# Reading a minibinder interface on a Lentzea primase/polymerase domain

An arginine projects from a helix at a binding site otherwise built from strands and loops, offering a positive charge to any partner that can reach it. It belongs to our target, a DNA primase/polymerase bifunctional N-terminal domain-containing protein from Lentzea.

The target sequence: MNTTSTMQTQLDFLRELSDMKARYEESLGWPVSVDVGRRRLVVPAGREFDAVTMPSHLAEAVRAQLCVAMLWSPLVAAPGGQWLTFLTTPARASRPNLAAELRRARVQLVPRGGQVVIPASFDTHHDHGEWRWVEPPLPRRALPPWSAVIAVARRADSGSHHGGAG

The starting design, an 88-residue minibinder: FSEKVAKEIKKDLDDAIKEIYEMEKKGYSNEEIREKLLKLLDEIKEKHIKKAPEIKVMIKRAKRLIRISSNVDEFDDVVNFEYFLLVD

Folding the sequences together gives this model.
């Protein structure tokens, strides 16, 4: 084993990330950065889109209800598939507070300027060890309003269980 | 880093968030609370940096976002999100 072989493998991986960064920039116009230390692609929230992360069971209910409302969202799964992130239109500069029941349901608002991880491939095949698109973005498809995703999440959470006393 | 270390970091972050909500109840200004949280985050970084070097970047990003955040709920959101990124 030698250091040159390990360095070449890392350089190949970084080249692949840079190629995919270029594809996102060309097809969607997203300001993608390569996170070398974590070996992943990121986009800062608040410019092209905002993002809302939640447990997968809630996300699937939200996705279904958005579909009923004729709304569609790109949807990213984190490694392991237990956390999904919706991409939305940018929220207003003065973002409303997240309701306490949604915090208990573990809904997370990606803060403005926070790094949203996007998959290094448009492939939607299951790979529980990687960030993956559940619903890949389309260049001409509008993102759902941030407020719509939050409102649907509140309804979906209320319909699936009752919050206990804290 | 290990699941045990991740849980220790989460506990320390949760304790910091609890403290800033207590400060809010006592009537401290958001600026006073921000400064306290920034100090707590530095302490958490120093405590865990040897076993979880990734915490250095996590805390740096969290502090940047907290400086542009307006209130305790936003500070809480930042801390939780950056922890999520740290462990995923």
């Amino acid at each position: 084993m030698n250091t040159t072989s390990t360095m070449q493998t890392q350089l190949d991986f970084l080249r692949e990330l840079s190629d995919m960064k270029a594809r996102y920039e060309e097809s969607l116009g997203w300001p993608v950065s390569v996170d070398v230390g974590r070996r992943r692609l990121v986009v800062p929230a608040g410019r092209e889109f905002d993002a809302v992360t939640m447990p997968s069971h809630l996300a699937e209910a939200v996705r279904a209800q958005l579909c009923v409302a004729m709304l569609w969202s790109p949807l990213v799964a984190a490694p392991g598939g237990q956390w999904l992130t919706f991409l939305t239109t940018p929220a207003r500069a003065s973002r409303p507070n997240l309701a306490a029941e949604l915090r208990r349901a573990r809904v997370q608002l990606v803060p403005r300027g926070g790094q949203v991880v996007i998959p290094a491939s448009f492939d939607t095949h299951h790979d529980h060890g990687e960030w993956r698109w559940v619903e890949p973005p389309l260049p001409r498809r509008a993102l759902p309003p941030w407020s719509a995703v939050i409102a649907v999440a509140r309804r979906a959470d209320s319909g699936s269980h009752h919050g206990g006393a804290g | 880093f290990s699941e045990k270390v991740a849980k220790e970091i989460k506990k320390d972050l949760d304790d910091a968030i609890k403290e800033i909500y207590e400060m809010e109840k006592k009537g401290y200004s958001n600026e006073e609370i921000r400064e306290k949280l920034l100090k707590l985050l530095d302490e958490i970084k120093e405590k865990h940096i040897k076993k979880a070097p990734e915490i250095k970047v996590m805390i740096k990003r969290a502090k940047r976002l907290i400086r542009i955040s307006s209130n305790v709920d936003e500070f809480d959101d930042v801390v939780n999100f950056e922890y999520f990124l740290l462990v995923d």

All structures here are predicted, and the binding outcomes are computed from them rather than measured.

That arginine is the target's R103, and it forms salt bridges with D76 and D77 on the binder's fourth helix. Along the same helix, D73 meets the target's N97, V78 and F81 rest against the target's P111, and F84 sits by the target's tryptophans W83 and W131. From the binder's third helix, R61 and L65 also reach the target.

Each variant makes one change to the baseline, meaning the best design so far, and is compared with it.

## 1. L65F

L65, on the binder's third helix, rests against the target's P111 and G113. Is L65F worth making?

Probably not, since binding is predicted to fall. The variant has no reliable bound pose. One plausible reading is that a rigid aromatic ring fits this target loop less well than leucine does. Leucine stays.

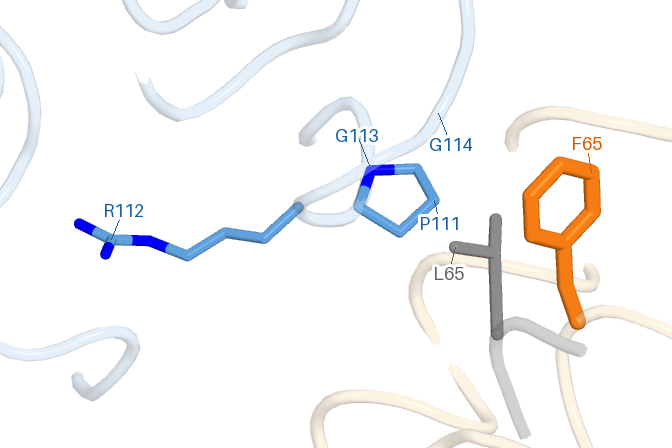
L65F beside target P111, R112, G113 and G114, with the old side chain in gray, the new one in orange and the target's residues in blue. Only one of the repeated predictions is pictured each time, with dashes for its possible hydrogen bonds; the text counts only contacts that most of the models share.

## 2. L65I

Would L65I, which puts an isomer of leucine against the target's P111 and G113, be preferred over the baseline?

No, the baseline is predicted to bind better and is kept. Again the binder cannot be placed with confidence. Isoleucine matches leucine in size and greasiness but branches closer to the backbone, so shape, or leucine's greater comfort in a helix, may be what matters.

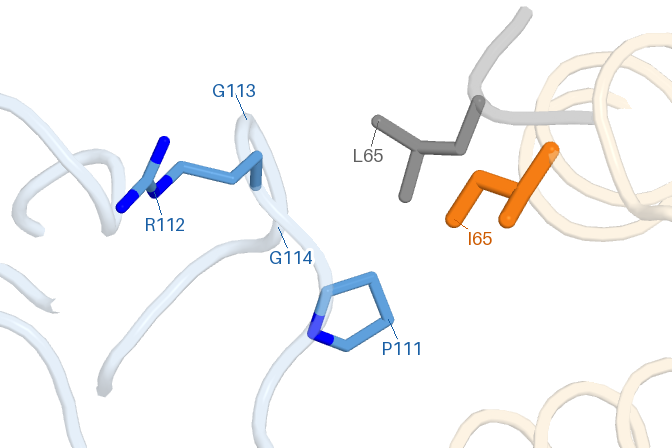
L65I next to the target's P111 through G114.

## 3. Y83F

The binder's Y83 lies on the fourth helix and has no consistent contact with the target. Does binding go down when Y83F removes its hydroxyl?

Yes, it is predicted to go down, and the bound arrangement becomes uncertain. The contacts do not explain this result. The baseline keeps its tyrosine.

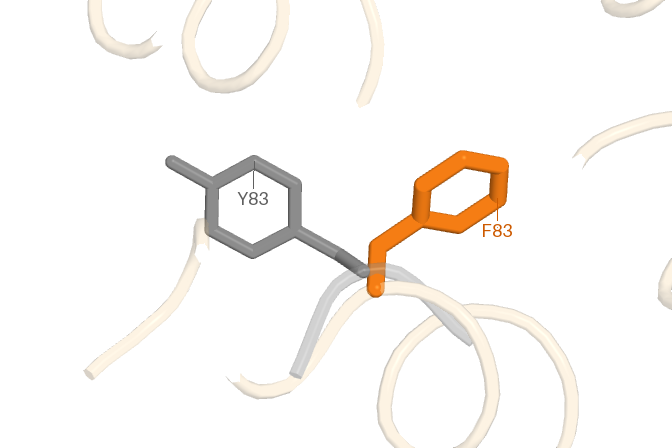
Y83F overlaid on the baseline's pose, with no target residue near enough to draw.

## 4. L38V

The binder's L38, on the second helix, makes no lasting contact with the target. What is the effect of L38V on binding?

Neutral, by the prediction. Valine does not engage the target either, and the binder apparently tolerates a smaller hydrophobic residue here. With no gain, the change is not carried forward.

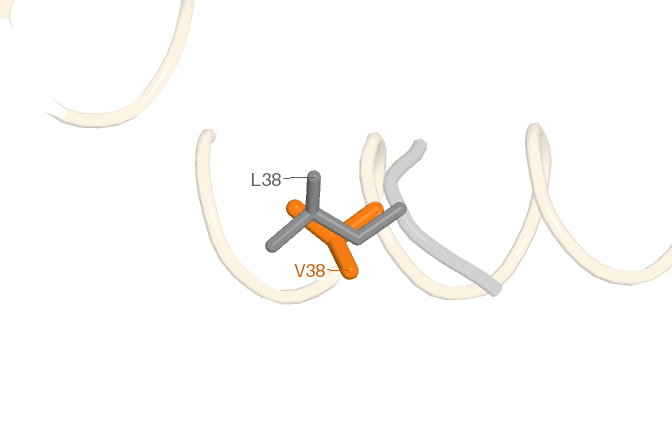
L38V, with no target residue close enough to appear.

## 5. L65Y

L65Y brings a ring and a hydroxyl to the spot where leucine meets the target's P111 and G113. Might this variant bind more poorly?

Yes, poorer binding is expected. No trustworthy pose emerges. As with phenylalanine, the ring may be an awkward shape for this surface, and adding a polar tip does not rescue it. The starting design remains the baseline.

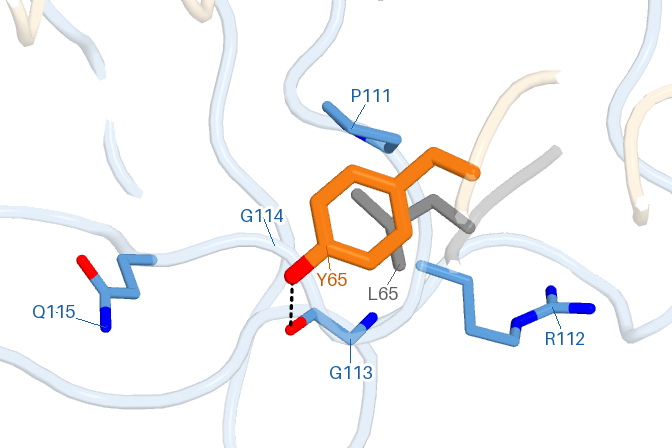
L65Y alongside the target's P111 through Q115.

## 6. L86P

Near the end of the binder's fourth helix, L86 only grazes the target's R38. Is L86P a change worth having?

Probably not: the prediction is for weaker binding, so L86 stays. The variant finds no convincing placement. Proline lacks a backbone NH and restricts the chain's geometry, so it may distort the helical turn that also carries the binder's F84 and L85.

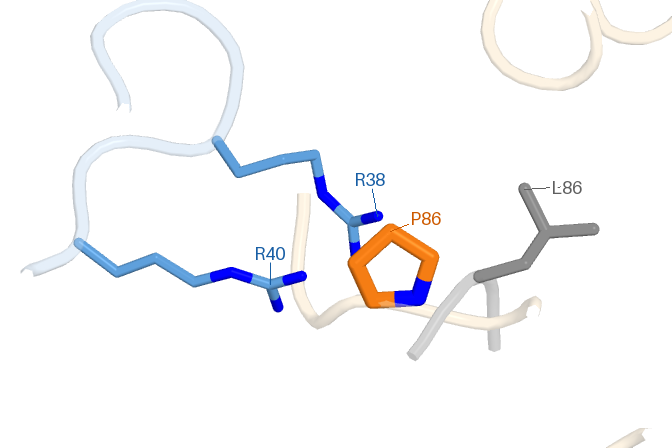
L86P superimposed on the baseline's pose, near target R38 and R40.

## 7. D88N

The binder's terminal residue, D88, sits in a loop and brushes the target's R40, P79, W83 and W131. Would D88N be preferred for engaging the target?

Yes, it is predicted to bind far better. N88 settles against the target's A78 and W131. Asparagine is about the size of aspartate but carries no charge, which probably makes it cheaper to draw out of water and onto this largely nonpolar patch. D88N joins the baseline.

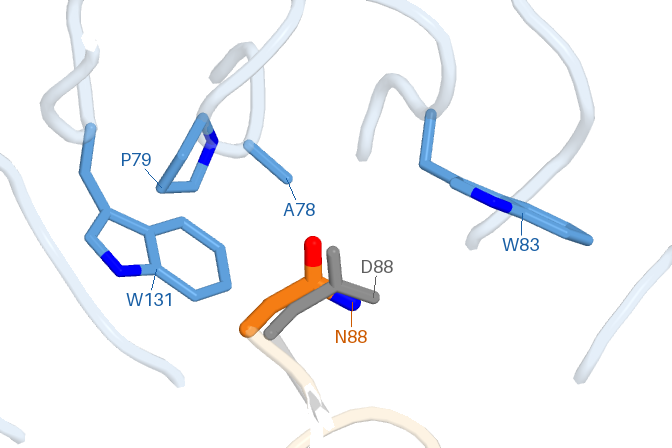
D88N among the target's A78, P79, W83 and W131.

## 8. L65W

In the new baseline, the binder's L65 lies against the target's G113. Does binding drop after L65W?

Yes, a large drop is predicted, and the change is discarded. There is no dependable pose to inspect. Glycine has no side chain, so the binder meets the target's backbone here, and tryptophan may simply be too bulky for so close an approach.

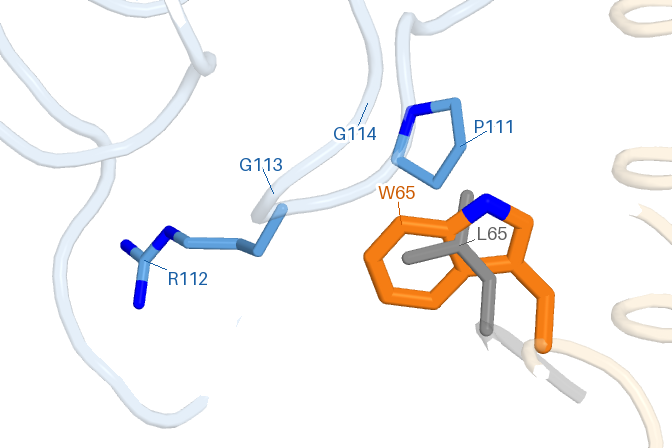
L65W facing target P111, R112, G113 and G114.

## 9. L85F

L85, on the binder's fourth helix, makes a backbone hydrogen bond to the target's R38. What does L85F do to binding?

Negative, and strongly so in the prediction. The backbone bond moves to the target's R40, and the ring contacts the target's V42, Q115 and V117. The binder's R61 also loses its close approach to the like-charged R40.

All of this sounds favorable, so the contacts do not account for the loss, though fitting in the ring could carry a hidden cost. L85 is retained.

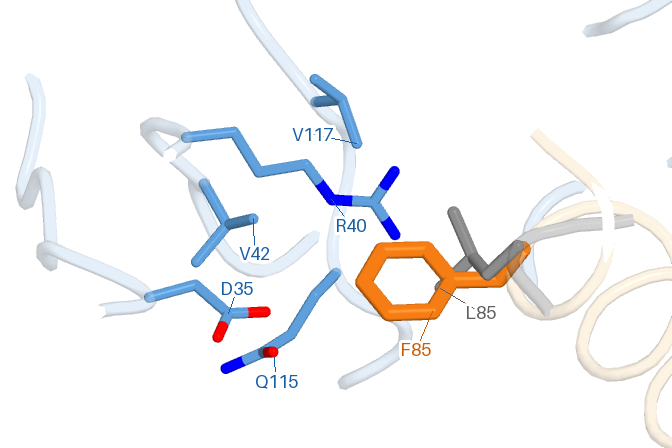
L85F with target D35, R40, V42, Q115 and V117.

## 10. L85Q

L85Q swaps the same leucine, with its backbone bond to the target's R38, for a flexible, neutral amide. Should we expect poorer binding?

No, predicted binding is similar. Q85 hydrogen bonds to the backbone of the target's Q115 instead. The binder's R61 trades its proximity to target R40 for a salt bridge with target D35, and the binder's N88 gains a backbone hydrogen bond to R40.

These polar contacts may only repay the cost of shedding water and losing the old bond. The baseline is unchanged.

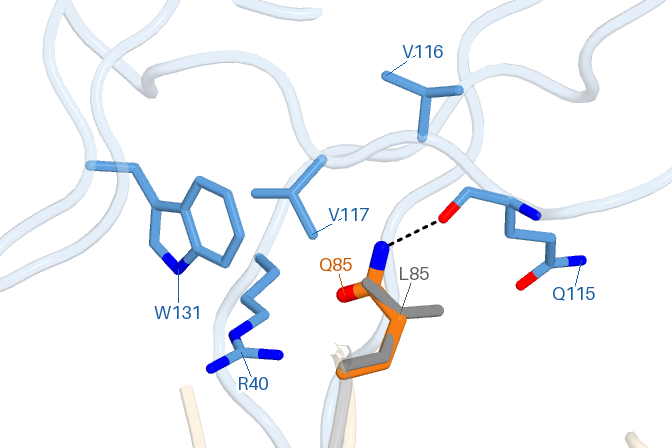
L85Q near target R40, Q115, V116, V117 and W131.

## 11. L85E

Is it worth putting a negative charge, through L85E, where the binder's backbone bonds to the target's R38?

Probably not; binding is predicted to fall steeply. E85 keeps that bond and adds a salt bridge with target R40. However, the binder's R61 now lies near the positive charge of R38 instead of R40, and the binder's F81 loses touch with target Q115.

Since the similarly shaped glutamine is tolerated, the charge is the likely problem, even with a partner to pair with. Leucine stays.

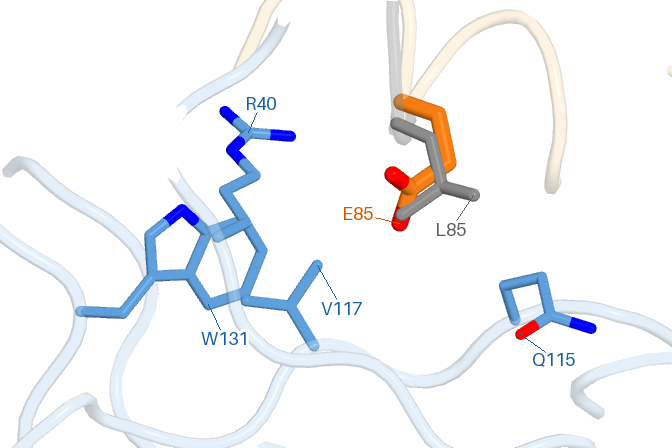
L85E beside target R40, Q115, V117 and W131.

## 12. F84T

F84, on the binder's fourth helix, nestles among the target's T53, A78, W83 and W131. Would F84T be a better choice than the baseline?

No, the baseline is expected to bind far better and keeps its place. Threonine still touches W83 and hydrogen bonds to target Q108, but gives up the rest of the pocket. The binder also loses F81's contact with target Q115 and L85's bond to target R38. A small polar residue apparently cannot replace a ring that fills this hydrophobic space and steadies its neighbors.

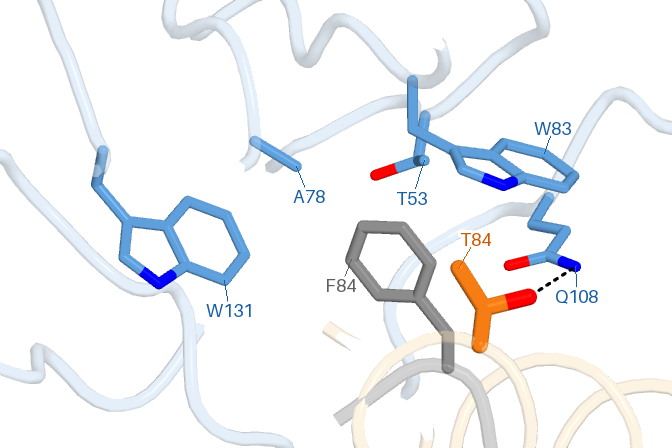
F84T amid target T53, A78, W83, Q108 and W131.

## 13. N80R

The binder's N80, also on the fourth helix, makes only glancing contact with the target's Q108. Does N80R lower binding?

Yes, by a wide margin in the prediction, so it is set aside. The variant's position on the target is unresolved. A long, positive side chain could crowd the interface or be repelled by the target's nearby R103 and R106.

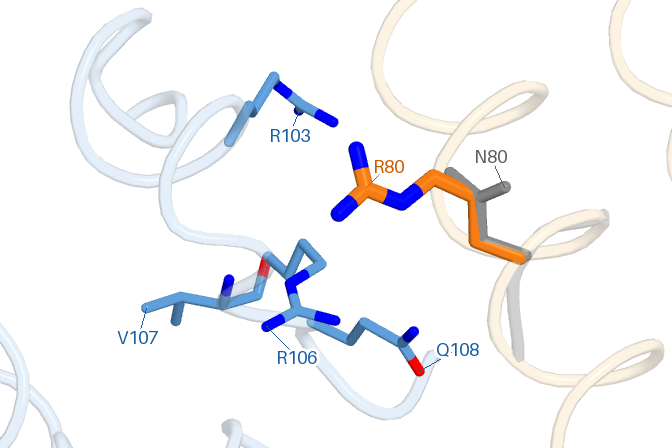
N80R laid over the baseline's pose, with target R103, R106, V107 and Q108.

## 14. D76E

D76, on the binder's fourth helix, forms a salt bridge with the target's R103. How does D76E affect binding?

Positively, according to the prediction. E76 preserves the salt bridge and also lies against the arginine. Its extra methylene probably supplies the reach to combine charge pairing with closer packing. The baseline now carries D76E/D88N.

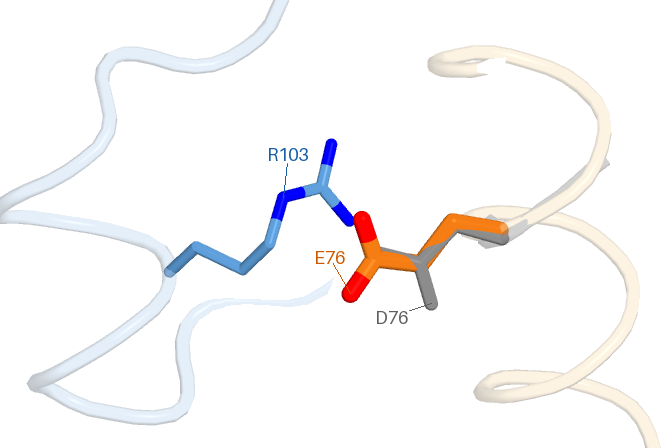
D76E and the target's R103.

## 15. V78M

V78 leans from the binder's fourth helix onto the target's P111. Might V78M bind less well?

Yes, much poorer binding is expected. Methionine still reaches P111, but the binder shifts, with L65 leaving target G113 and D73 losing both its hydrogen bond and its packing with target N97. The longer side chain seems to lever the binder out of position, and valine is kept.

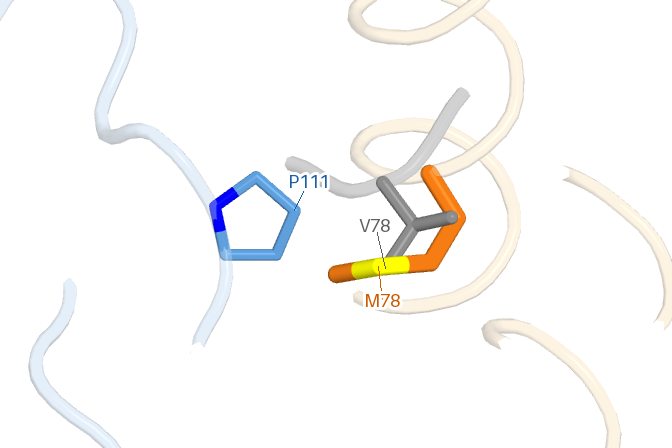
V78M against the target's P111.

## 16. D73K

D73, on the binder's fourth helix, touches the target's N97 and hydrogen bonds to it. Is reversing its charge with D73K worthwhile?

Probably not, as a large loss of binding is predicted. No clear pose results. Lysine cannot accept a hydrogen bond through its side chain as aspartate can, and it would bring a positive charge near target R103. Either could contribute. D73 remains.

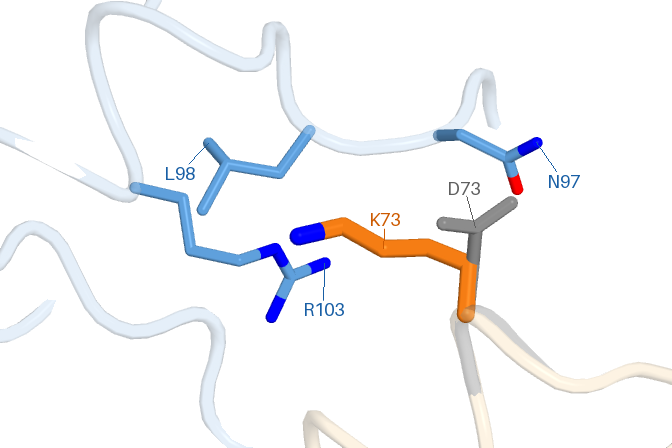
D73K placed on the baseline's pose, near target N97, L98 and R103.

## 17. F81N

F81, on the binder's fourth helix, covers the target's V110, P111, G114 and Q115. Would F81N be favored over the baseline?

Yes, better binding is predicted, and the change is kept. N81 still contacts V110 and P111, and now hydrogen bonds to the backbone of Q115. Nearby, the binder's N80 settles against target Q108, while its L85 gains a backbone bond to target R40 and contact with Q115. The smaller amide probably satisfies an exposed backbone group while letting the helix sit more snugly.

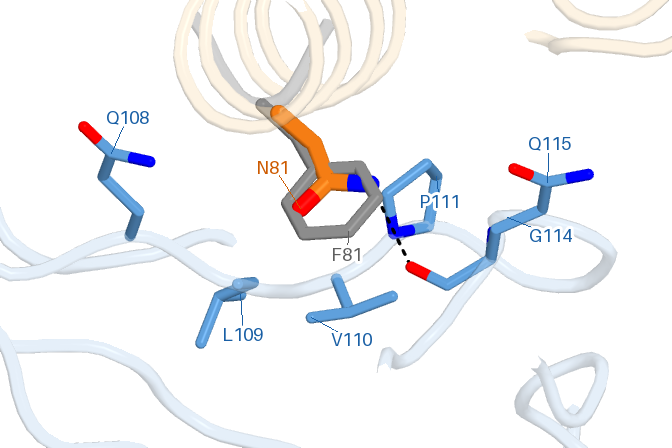
F81N with target Q108, L109, V110, P111, G114 and Q115.

## What this target wants from a binder

The best design of the series is D76E/F81N/D88N. Its modelled interface is confident, and it is predicted to bind far better than the start.

Its sequence: FSEKVAKEIKKDLDDAIKEIYEMEKKGYSNEEIREKLLKLLDEIKEKHIKKAPEIKVMIKRAKRLIRISSNVDEFEDVVNNEYFLLVN

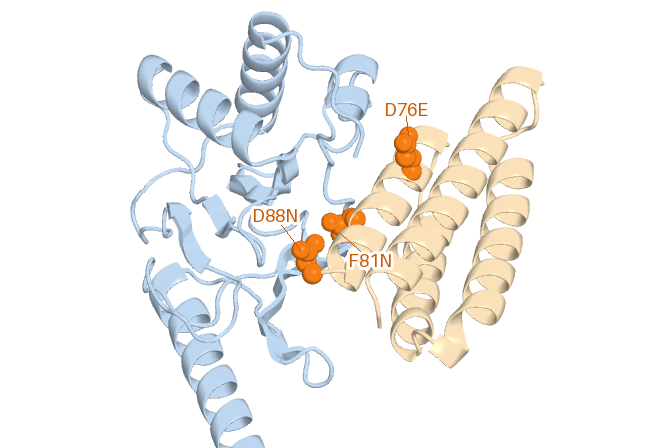
The whole final complex, with the target in pale blue, the binder in pale orange and the side chains of D76E/F81N/D88N as orange spheres.

The predictions favor an interface carried mainly by the binder's fourth helix. Toward the target's R103 and N97, they favor acidic side chains: D73, E76 and D77 all pair with the arginine in the final model, and glutamate is preferred to aspartate at 76. At the target's tryptophan patch, they favor an aromatic ring at binder position 84 and a neutral amide at 88.

Around the target's P111 to Q115 stretch, fit appears to count for more than bulk. The preferred binder residues are leucine at 65, compact valine at 78 and an asparagine at 81 that can bond to the target's backbone. Position 85 accepts leucine or glutamine.

The predictions argue against positive charges at binder positions 73 and 80, aromatic rings or isoleucine at 65, methionine at 78, threonine at 84, and phenylalanine or glutamate at 85. They also favor keeping the binder's Y83 and avoiding proline at 86, even though neither position contributes much side-chain contact.